# Substitutions in a minibinder against a Pantoea DUF3658 protein

A phenylalanine stands out in this site, an aromatic ring on the target's N-terminal loop just beyond two methionines. The target is a DUF3658 domain-containing protein from Pantoea, possibly one domain of it, and the binder is a 75-residue, three-helix minibinder. All structures and binding effects here are computed predictions, not measurements.

Target sequence: MMNFKTSIDIDEATCQEMILKECTHEWTSVTYIVADVMTETLEKYGKMEGDLAIEERLKYLASIGLIEIDDPSQRYGRYNVRLSKAYRTK

Starting binder: SLADAIAYKKSVEAKLERAPRIEKRKLKEASSEEEKEEIREEIRGIIVLLIESLIDYLEDKVGMSYEEFIEIINQ

The two are predicted to dock like this:
Amino acid sequence: MMNFKTSIDIDEATCQEMILKECTHEWTSVTYIVADVMTETLEKYGKMEGDLAIEERLKYLASIGLIEIDDPSQRYGRYNVRLSKAYRTK
Amino acid sequence: SLADAIAYKKSVEAKLERAPRIEKRKLKEASSEEEKEEIREEIRGIIVLLIESLIDYLEDKVGMSYEEFIEIINQ
Repeated sequence: MMNFKTSIDIDEATCQEMILKECTHEWTSVTYIVADVMTETLEKYGKMEGDLAIEERLKYLASIGLIEIDDPSQRYGRYNVRLSKAYRTK
Repeated sequence: SLADAIAYKKSVEAKLERAPRIEKRKLKEASSEEEKEEIREEIRGIIVLLIESLIDYLEDKVGMSYEEFIEIINQ
């Protein structure tokens, strides 16, 4: 079930870890990253986390410098993201 | 119109409920991690397609951003 809400049902740190795991250093559409996290939450918890709740966590990660957004003026679904060069996934 | 947007969103939700459940069953039956990853890619593709189609519909036919729409229906 897809949640179109701005709050998160799963732990925020867990959501952030999932986002960082799915991101690479290559520019990727935000909708692909969000969909990857939704797929993981479906597999682990039996339901999909809300796409805007995941985006809110992604924007938080960008605000603290772990993720880069290519055009922060763009609406949801219209921008690309990648891991900051300072962040290493190992 | 807003009523048309709500109807379209409900159609998207119905598809999102059915398709991921079918793909989840395939994940449990998969025999290898490579097969599981292919199924996860299918699930992601379905989700991306449905999200992007809703965004496009709202912008093109309703003249409304996705964020505006979600704010309105979640009041």

That phenylalanine is target F4. Binder helix 2 lies along the target helix spanning T31 to E43, helix 1 meets the N-terminal loop, and helix 3 reaches target D51, L52 and Y76. Each trial alters the incumbent, the best design so far, and substitutions always refer to the binder.

## Trial 1: K9->F + E17->I + Y66->D

K9 rests on target F4 and E17 on target M1, while Y66 touches target F4, L52 and Y76 and hydrogen-bonds to D51. Predicted binding is about unchanged, so the start remains the incumbent. The pose shifts: F9 finds no steady partner, I17 meets target F4, and D66 forms a salt bridge with target R75. These contacts may offset the lost tyrosine.

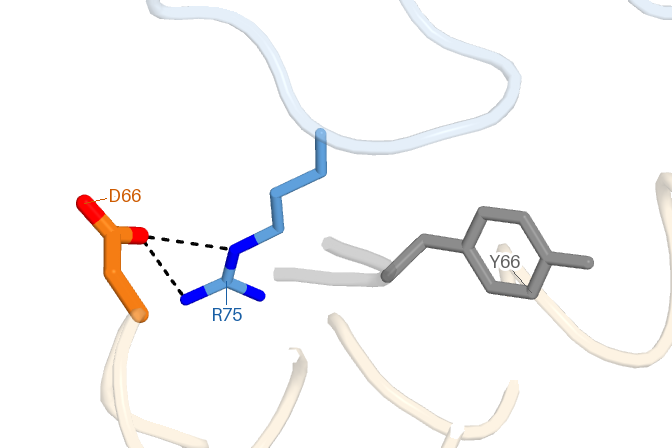
Y66->D near target R75, with the old side chain gray, the new one orange and target residues blue. Each close-up shows one of several predicted models, with close polar atoms joined by dashes; the discussion ignores those that don't recur across predictions.

## Trial 2: R40->V + I55->T

R40 lies against target T39 and forms a salt bridge with E43; I55 leans on target Y76. The pair is predicted to diminish binding sharply and is dropped. No reliable pose emerges. Valine cannot keep the salt bridge and threonine offers less nonpolar surface, so either could be responsible.

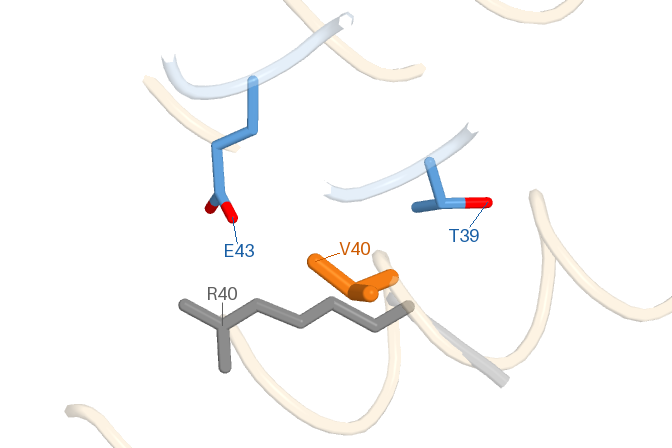
R40->V with target T39 and E43.

## Trial 3: L16->I + I55->D + D56->Q

L16 contacts target M2, I55 contacts target Y76, and D56 pairs with target R78. A large predicted loss rules this variant out. Its placement is uncertain, but a carboxylate beside the aromatic ring and the removal of an arginine's partner are both plausible costs.

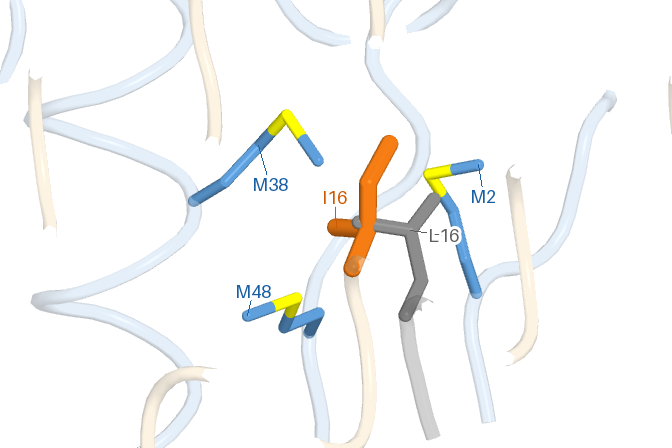
L16->I with target M2, M38 and M48.

## Trial 4: P20->A + R44->K + I55->L

P20 touches target M48, R44 forms a salt bridge with target D36, and I55 sits on target Y76. The variant is predicted to bind more tightly and becomes the incumbent. A20 meets target L42, K44 keeps the bridge, and L55 covers target Y76 and G77. Removing proline may steady helix 1 and leucine may fit the loop better, though neither is tested alone.

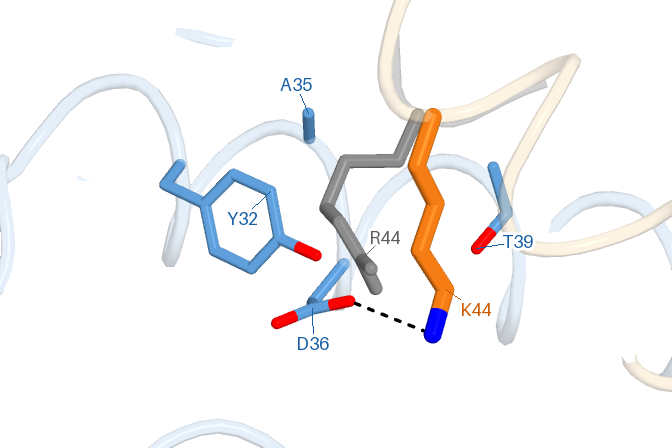
R44->K with target Y32, A35, D36 and T39.

## Trial 5: V48->A + E67->Q

V48 nestles against target T31 and Y32, and E67 sits near the like-charged target E55. Together the substitutions are predicted to diminish binding, and neither is kept. A48 only grazes target T31 and A35, while Q67 has no lasting contact. Lost packing probably outweighs any relief from repulsion.

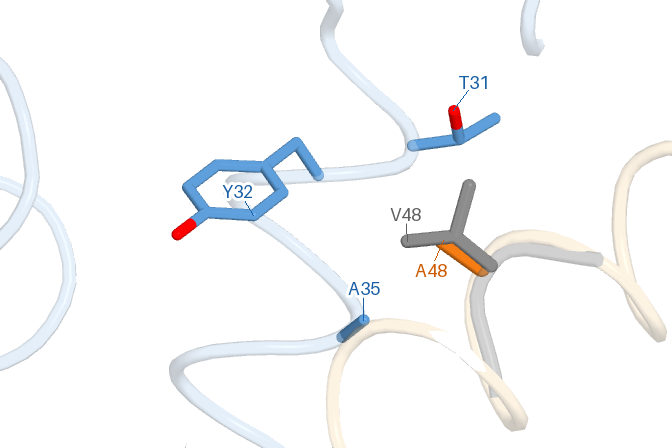
V48->A with target T31, Y32 and A35.

## Trial 6: E41->Q + I47->V + E59->K

E41 hydrogen-bonds to target Y32, I47 touches target A35, M38 and M48, and E59 pairs with target R78. The set is predicted to be severely damaging and is discarded. Q41 retains the hydrogen bond, but V47 loses target M48 and K59 puts a positive charge beside target R78. The charge reversal is a likely cost, perhaps compounded by thinner packing.

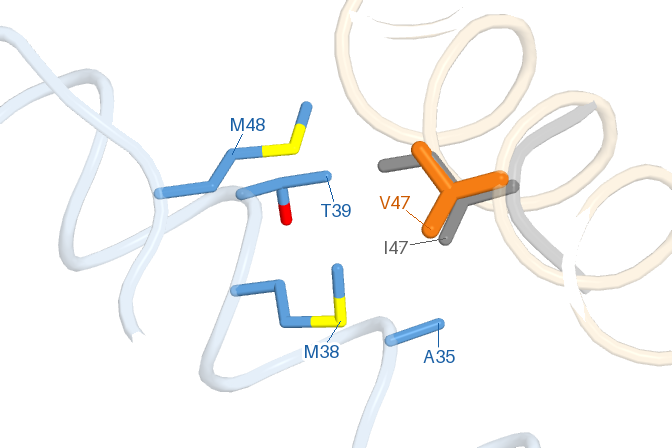
I47->V with target A35, M38, T39 and M48.

## Trial 7: L16->V + E67->Y

L16 lies on target M2, and E67 faces target E55. This variant is predicted to bind more weakly, so the incumbent stays. Y67 touches target L52 and Y76 and hydrogen-bonds to E55, while V16 trades target M2 for M48. The added contacts do not explain the loss; valine's shorter reach and poorer helix preference might.

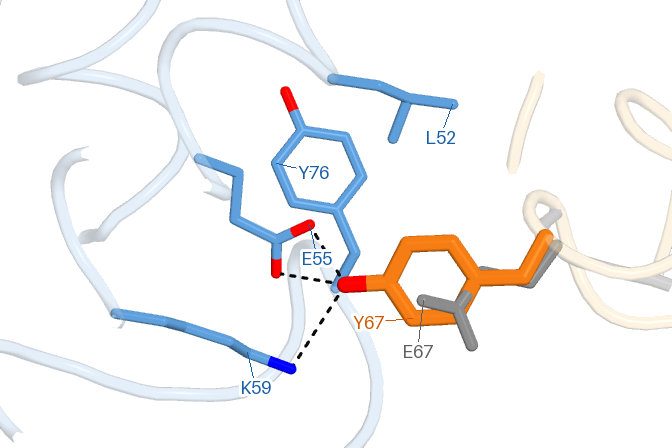
E67->Y with target L52, E55, K59 and Y76.

## Trial 8: E13->T + L27->W

E13 touches target M1, and L27 touches target E43. Both are predicted to be tolerated together, without a gain to carry forward. T13 contacts target M2 instead, and W27 still lies against E43, suggesting room for a large ring at this edge.

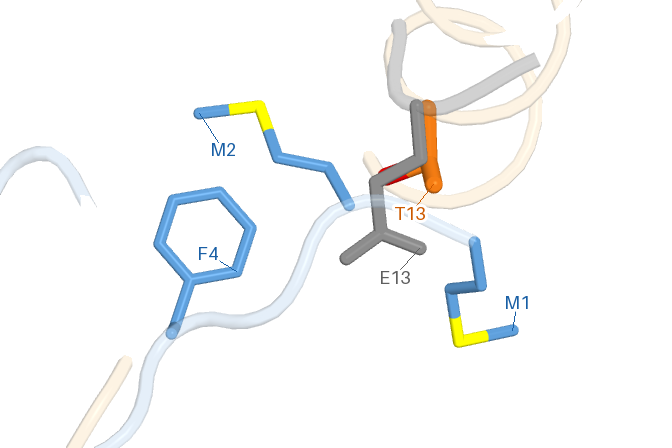
E13->T with target M1, M2 and F4.

## Trial 9: K9->Y + I43->F

In the incumbent, K9 only brushes target M1 and I43 only brushes target T39. The pair is predicted to boost binding, giving a new incumbent. Y9 rests on target F4, and F43 spans target T39, L42 and M48, while binder I47 gives up M48. Both rings plausibly fill loosely packed space, but their contributions cannot be separated.

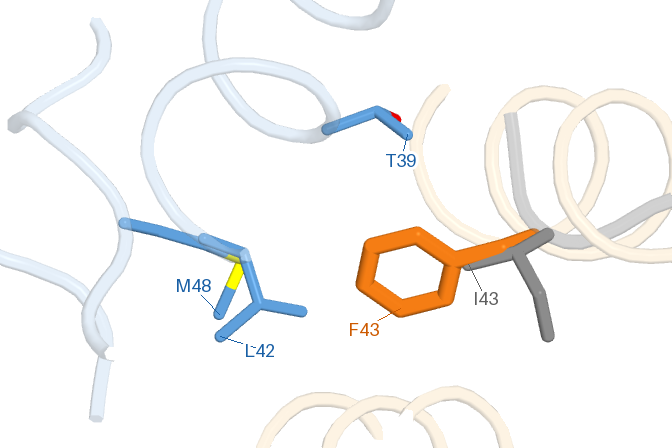
I43->F with target T39, L42 and M48.

## Trial 10: E59->S + Y66->F + E67->L

E59 pairs with target R78, Y66 hydrogen-bonds to target D51 beside L52 and Y76, and E67 neighbors target E55. The result is a steep predicted loss, and the incumbent holds. No pose is trustworthy. Serine removes a charge partner and phenylalanine a hydroxyl, although trial 1 suggests that the tyrosine's hydrogen bond is not always needed.

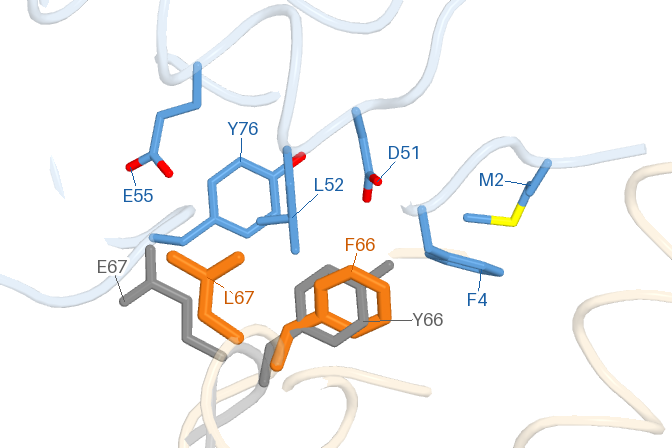
Y66->F + E67->L with target F4, D51, L52, E55 and Y76.

## Trial 11: L27->I + E52->M + M64->K

L27 contacts target E43, E52 skims target T31, and the loop residue M64 has no steady target partner. Predicted to bind far more weakly, the variant is set aside. It docks differently, with M52 on target M2 and neither I27 nor K64 engaged. The contacts do not reveal which substitution moves it.

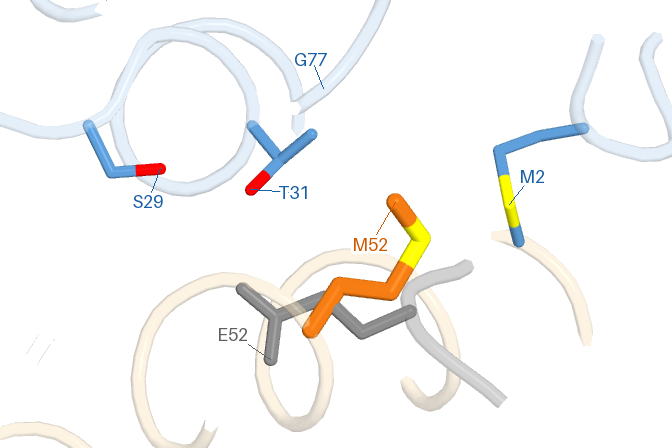
E52->M with target M2, S29, T31 and G77.

## Trial 12: L16->S + L27->M + E67->D

L16 now touches target M2 and M48, L27 meets target E43, and E67 lies near target E55. These substitutions are predicted to diminish binding greatly and are not retained. The binder takes another pose, in which none of the new residues holds a contact. Small, polar serine probably suits the methionines poorly.

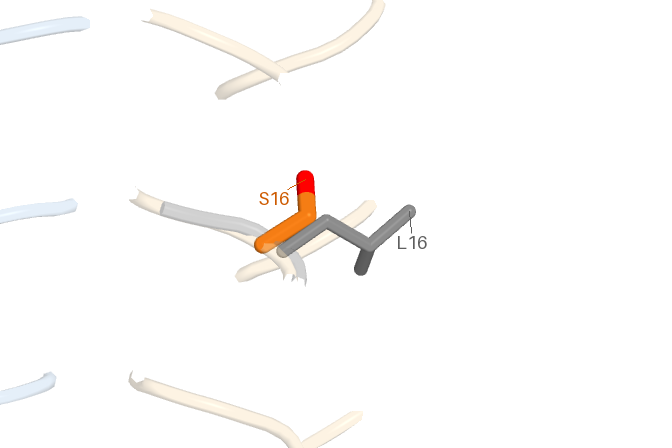
L16->S, with no target residue close enough to draw.

## Trial 13: K26->L + E35->D

Neither K26 nor E35 steadily contacts the target. The pair is predicted to be highly damaging, leaving the incumbent in place. L26 meets target L42 in a different pose, and D35 remains unengaged. A newly exposed leucine may encourage the alternative docking, or aspartate may weaken helix 2.

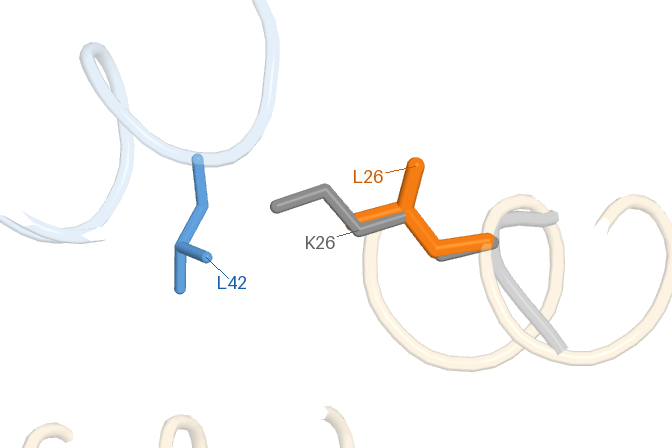
K26->L with target L42.

## Trial 14: L16->I + E17->F + R40->N

L16 lies against target M2 and M48, E17 grazes target M1, and R40 touches target T39 and bridges to E43. A large predicted loss follows, and nothing carries forward. I16 keeps both methionines, F17 finds no partner, and N40 retains only target T39. The missing salt bridge is a reasonable suspect, consistent with trial 2, although isoleucine 16 also appears in trial 3.

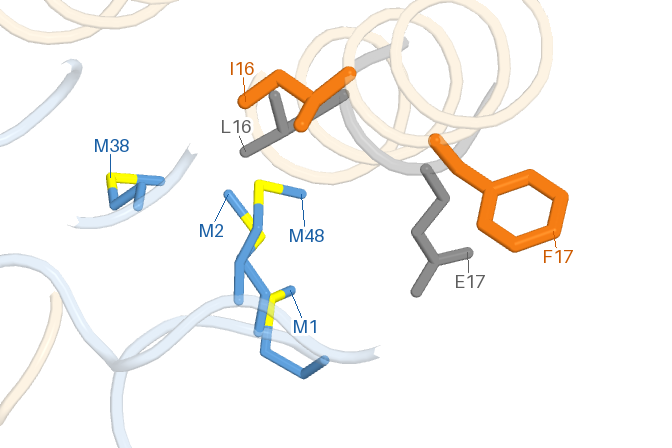
L16->I + E17->F with target M1, M2, M38 and M48.

## Trial 15: K10->R + E41->K

K10 has no regular target contact, and E41 hydrogen-bonds to target Y32. Predicted binding hardly moves, so the incumbent is retained. Neither new residue engages the target, and binder I51 loses target T31. The hydrogen bond appears dispensable.

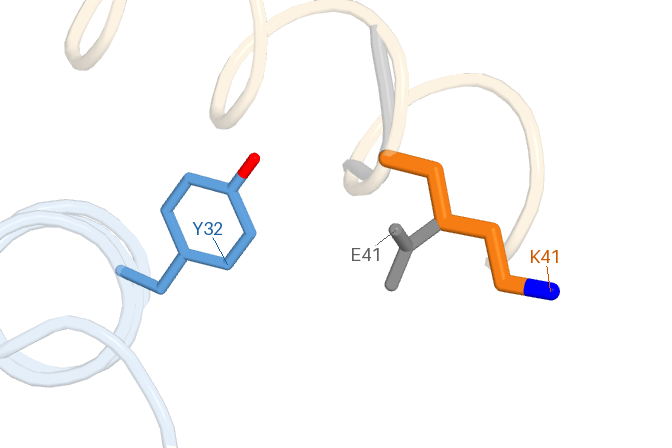
E41->K with target Y32.

## Trial 16: S65->T + E67->K

S65, in a loop, touches target R75, while E67 faces target E55. The pair is predicted to be tolerated but does not displace the incumbent. T65 keeps its contact, and K67 lies on target L52 and forms a salt bridge with E55. Repulsion from nearby target K59 may offset part of that attraction.

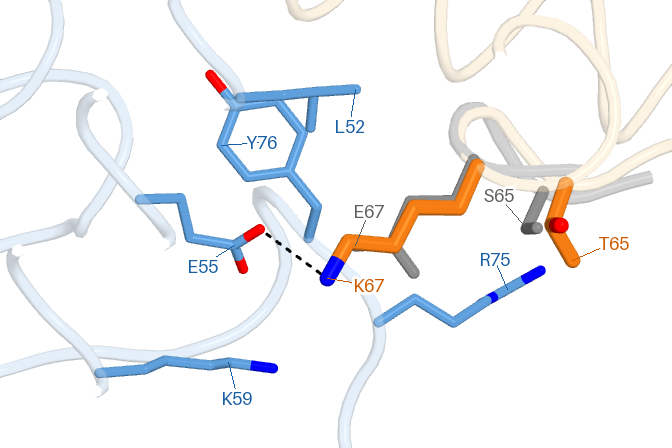
S65->T + E67->K with target L52, E55, K59, R75 and Y76.

## Trial 17: K44->F + I51->D

K44 lies along target A35 and T39 and pairs with D36; I51 rests on target T31. The variant is predicted to bind much more weakly and is abandoned. The pose changes, and neither replacement holds a target contact. Losing a salt bridge while putting charge into the packed face of helix 2 probably disrupts the original fit.

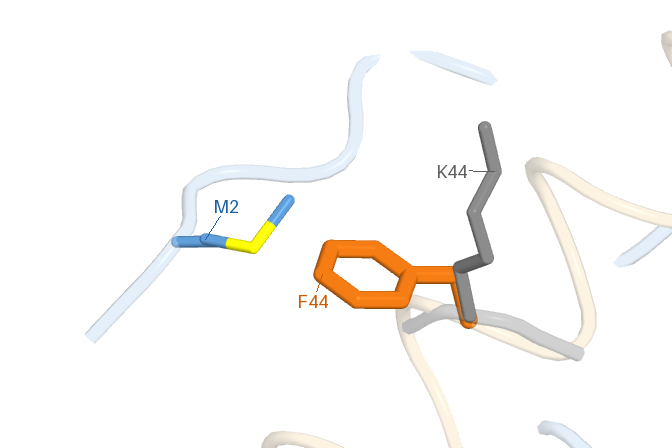
K44->F with target M2.

## Trial 18: E23->T + E67->K

Both glutamates sit near like charges, E23 by target E43 and E67 by target E55. Replacing them is predicted to be advantageous, and the variant becomes the incumbent. T23 touches target L42, binder A20 gains target M48, and K67 repeats its trial 16 contacts. Since that trial was neutral, T23 may supply the gain, alone or together with K67.

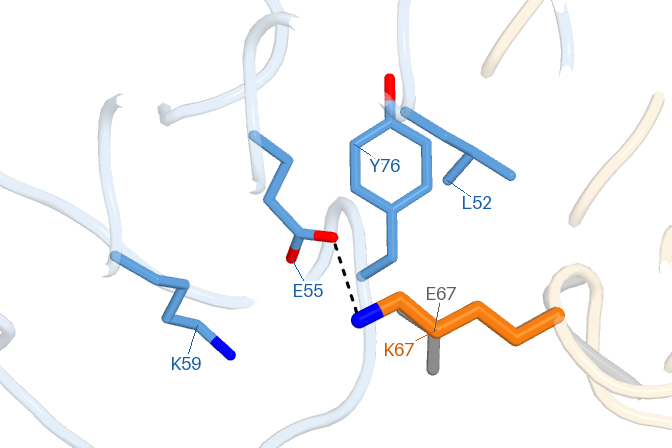
E67->K with target L52, E55, K59 and Y76.

## What this target wants from a binder

The best design comes from trial 18 and carries K9->Y + P20->A + E23->T + I43->F + R44->K + I55->L + E67->K. It is predicted to bind far more tightly than the start, with a confidently modelled interface.

Final binder: SLADAIAYYKSVEAKLERAARITKRKLKEASSEEEKEEIREEFKGIIVLLIESLLDYLEDKVGMSYKEFIEIINQ

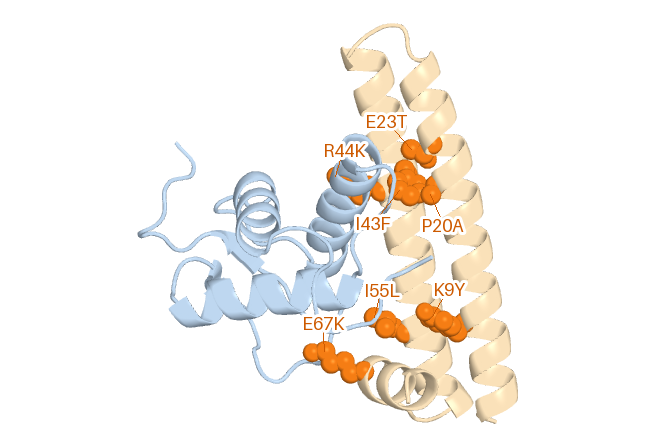
The final complex, with the target pale blue, the binder pale orange and side chains that differ from the start as orange spheres.

The predictions favor a well-filled nonpolar center, though every trial combines substitutions and single-position preferences remain inferences. Binder L16, A20, T23 and F43 cover the patch formed by target M2, L42 and M48. Binder I47, V48 and I51 follow the target helix, and L55 meets target Y76. Aromatic Y9 and Y66 contact target F4.

Around that center, the predictions favor complementary charges: positive at binder 40 and 44 for target E43 and D36, and negative at binder 56 and 59 for target R75 and R78. Neutral 23 with lysine at 67 removes repulsion from target E43 and E55.

Avoid shrinking binder 16, 47 or 48, placing polar groups at 51 or 55, or stripping the charges at 40, 44, 56 and 59, since all accompany predicted losses. Even positions without steady target contact deserve care, as changing 26 and 35 together alters the modelled pose.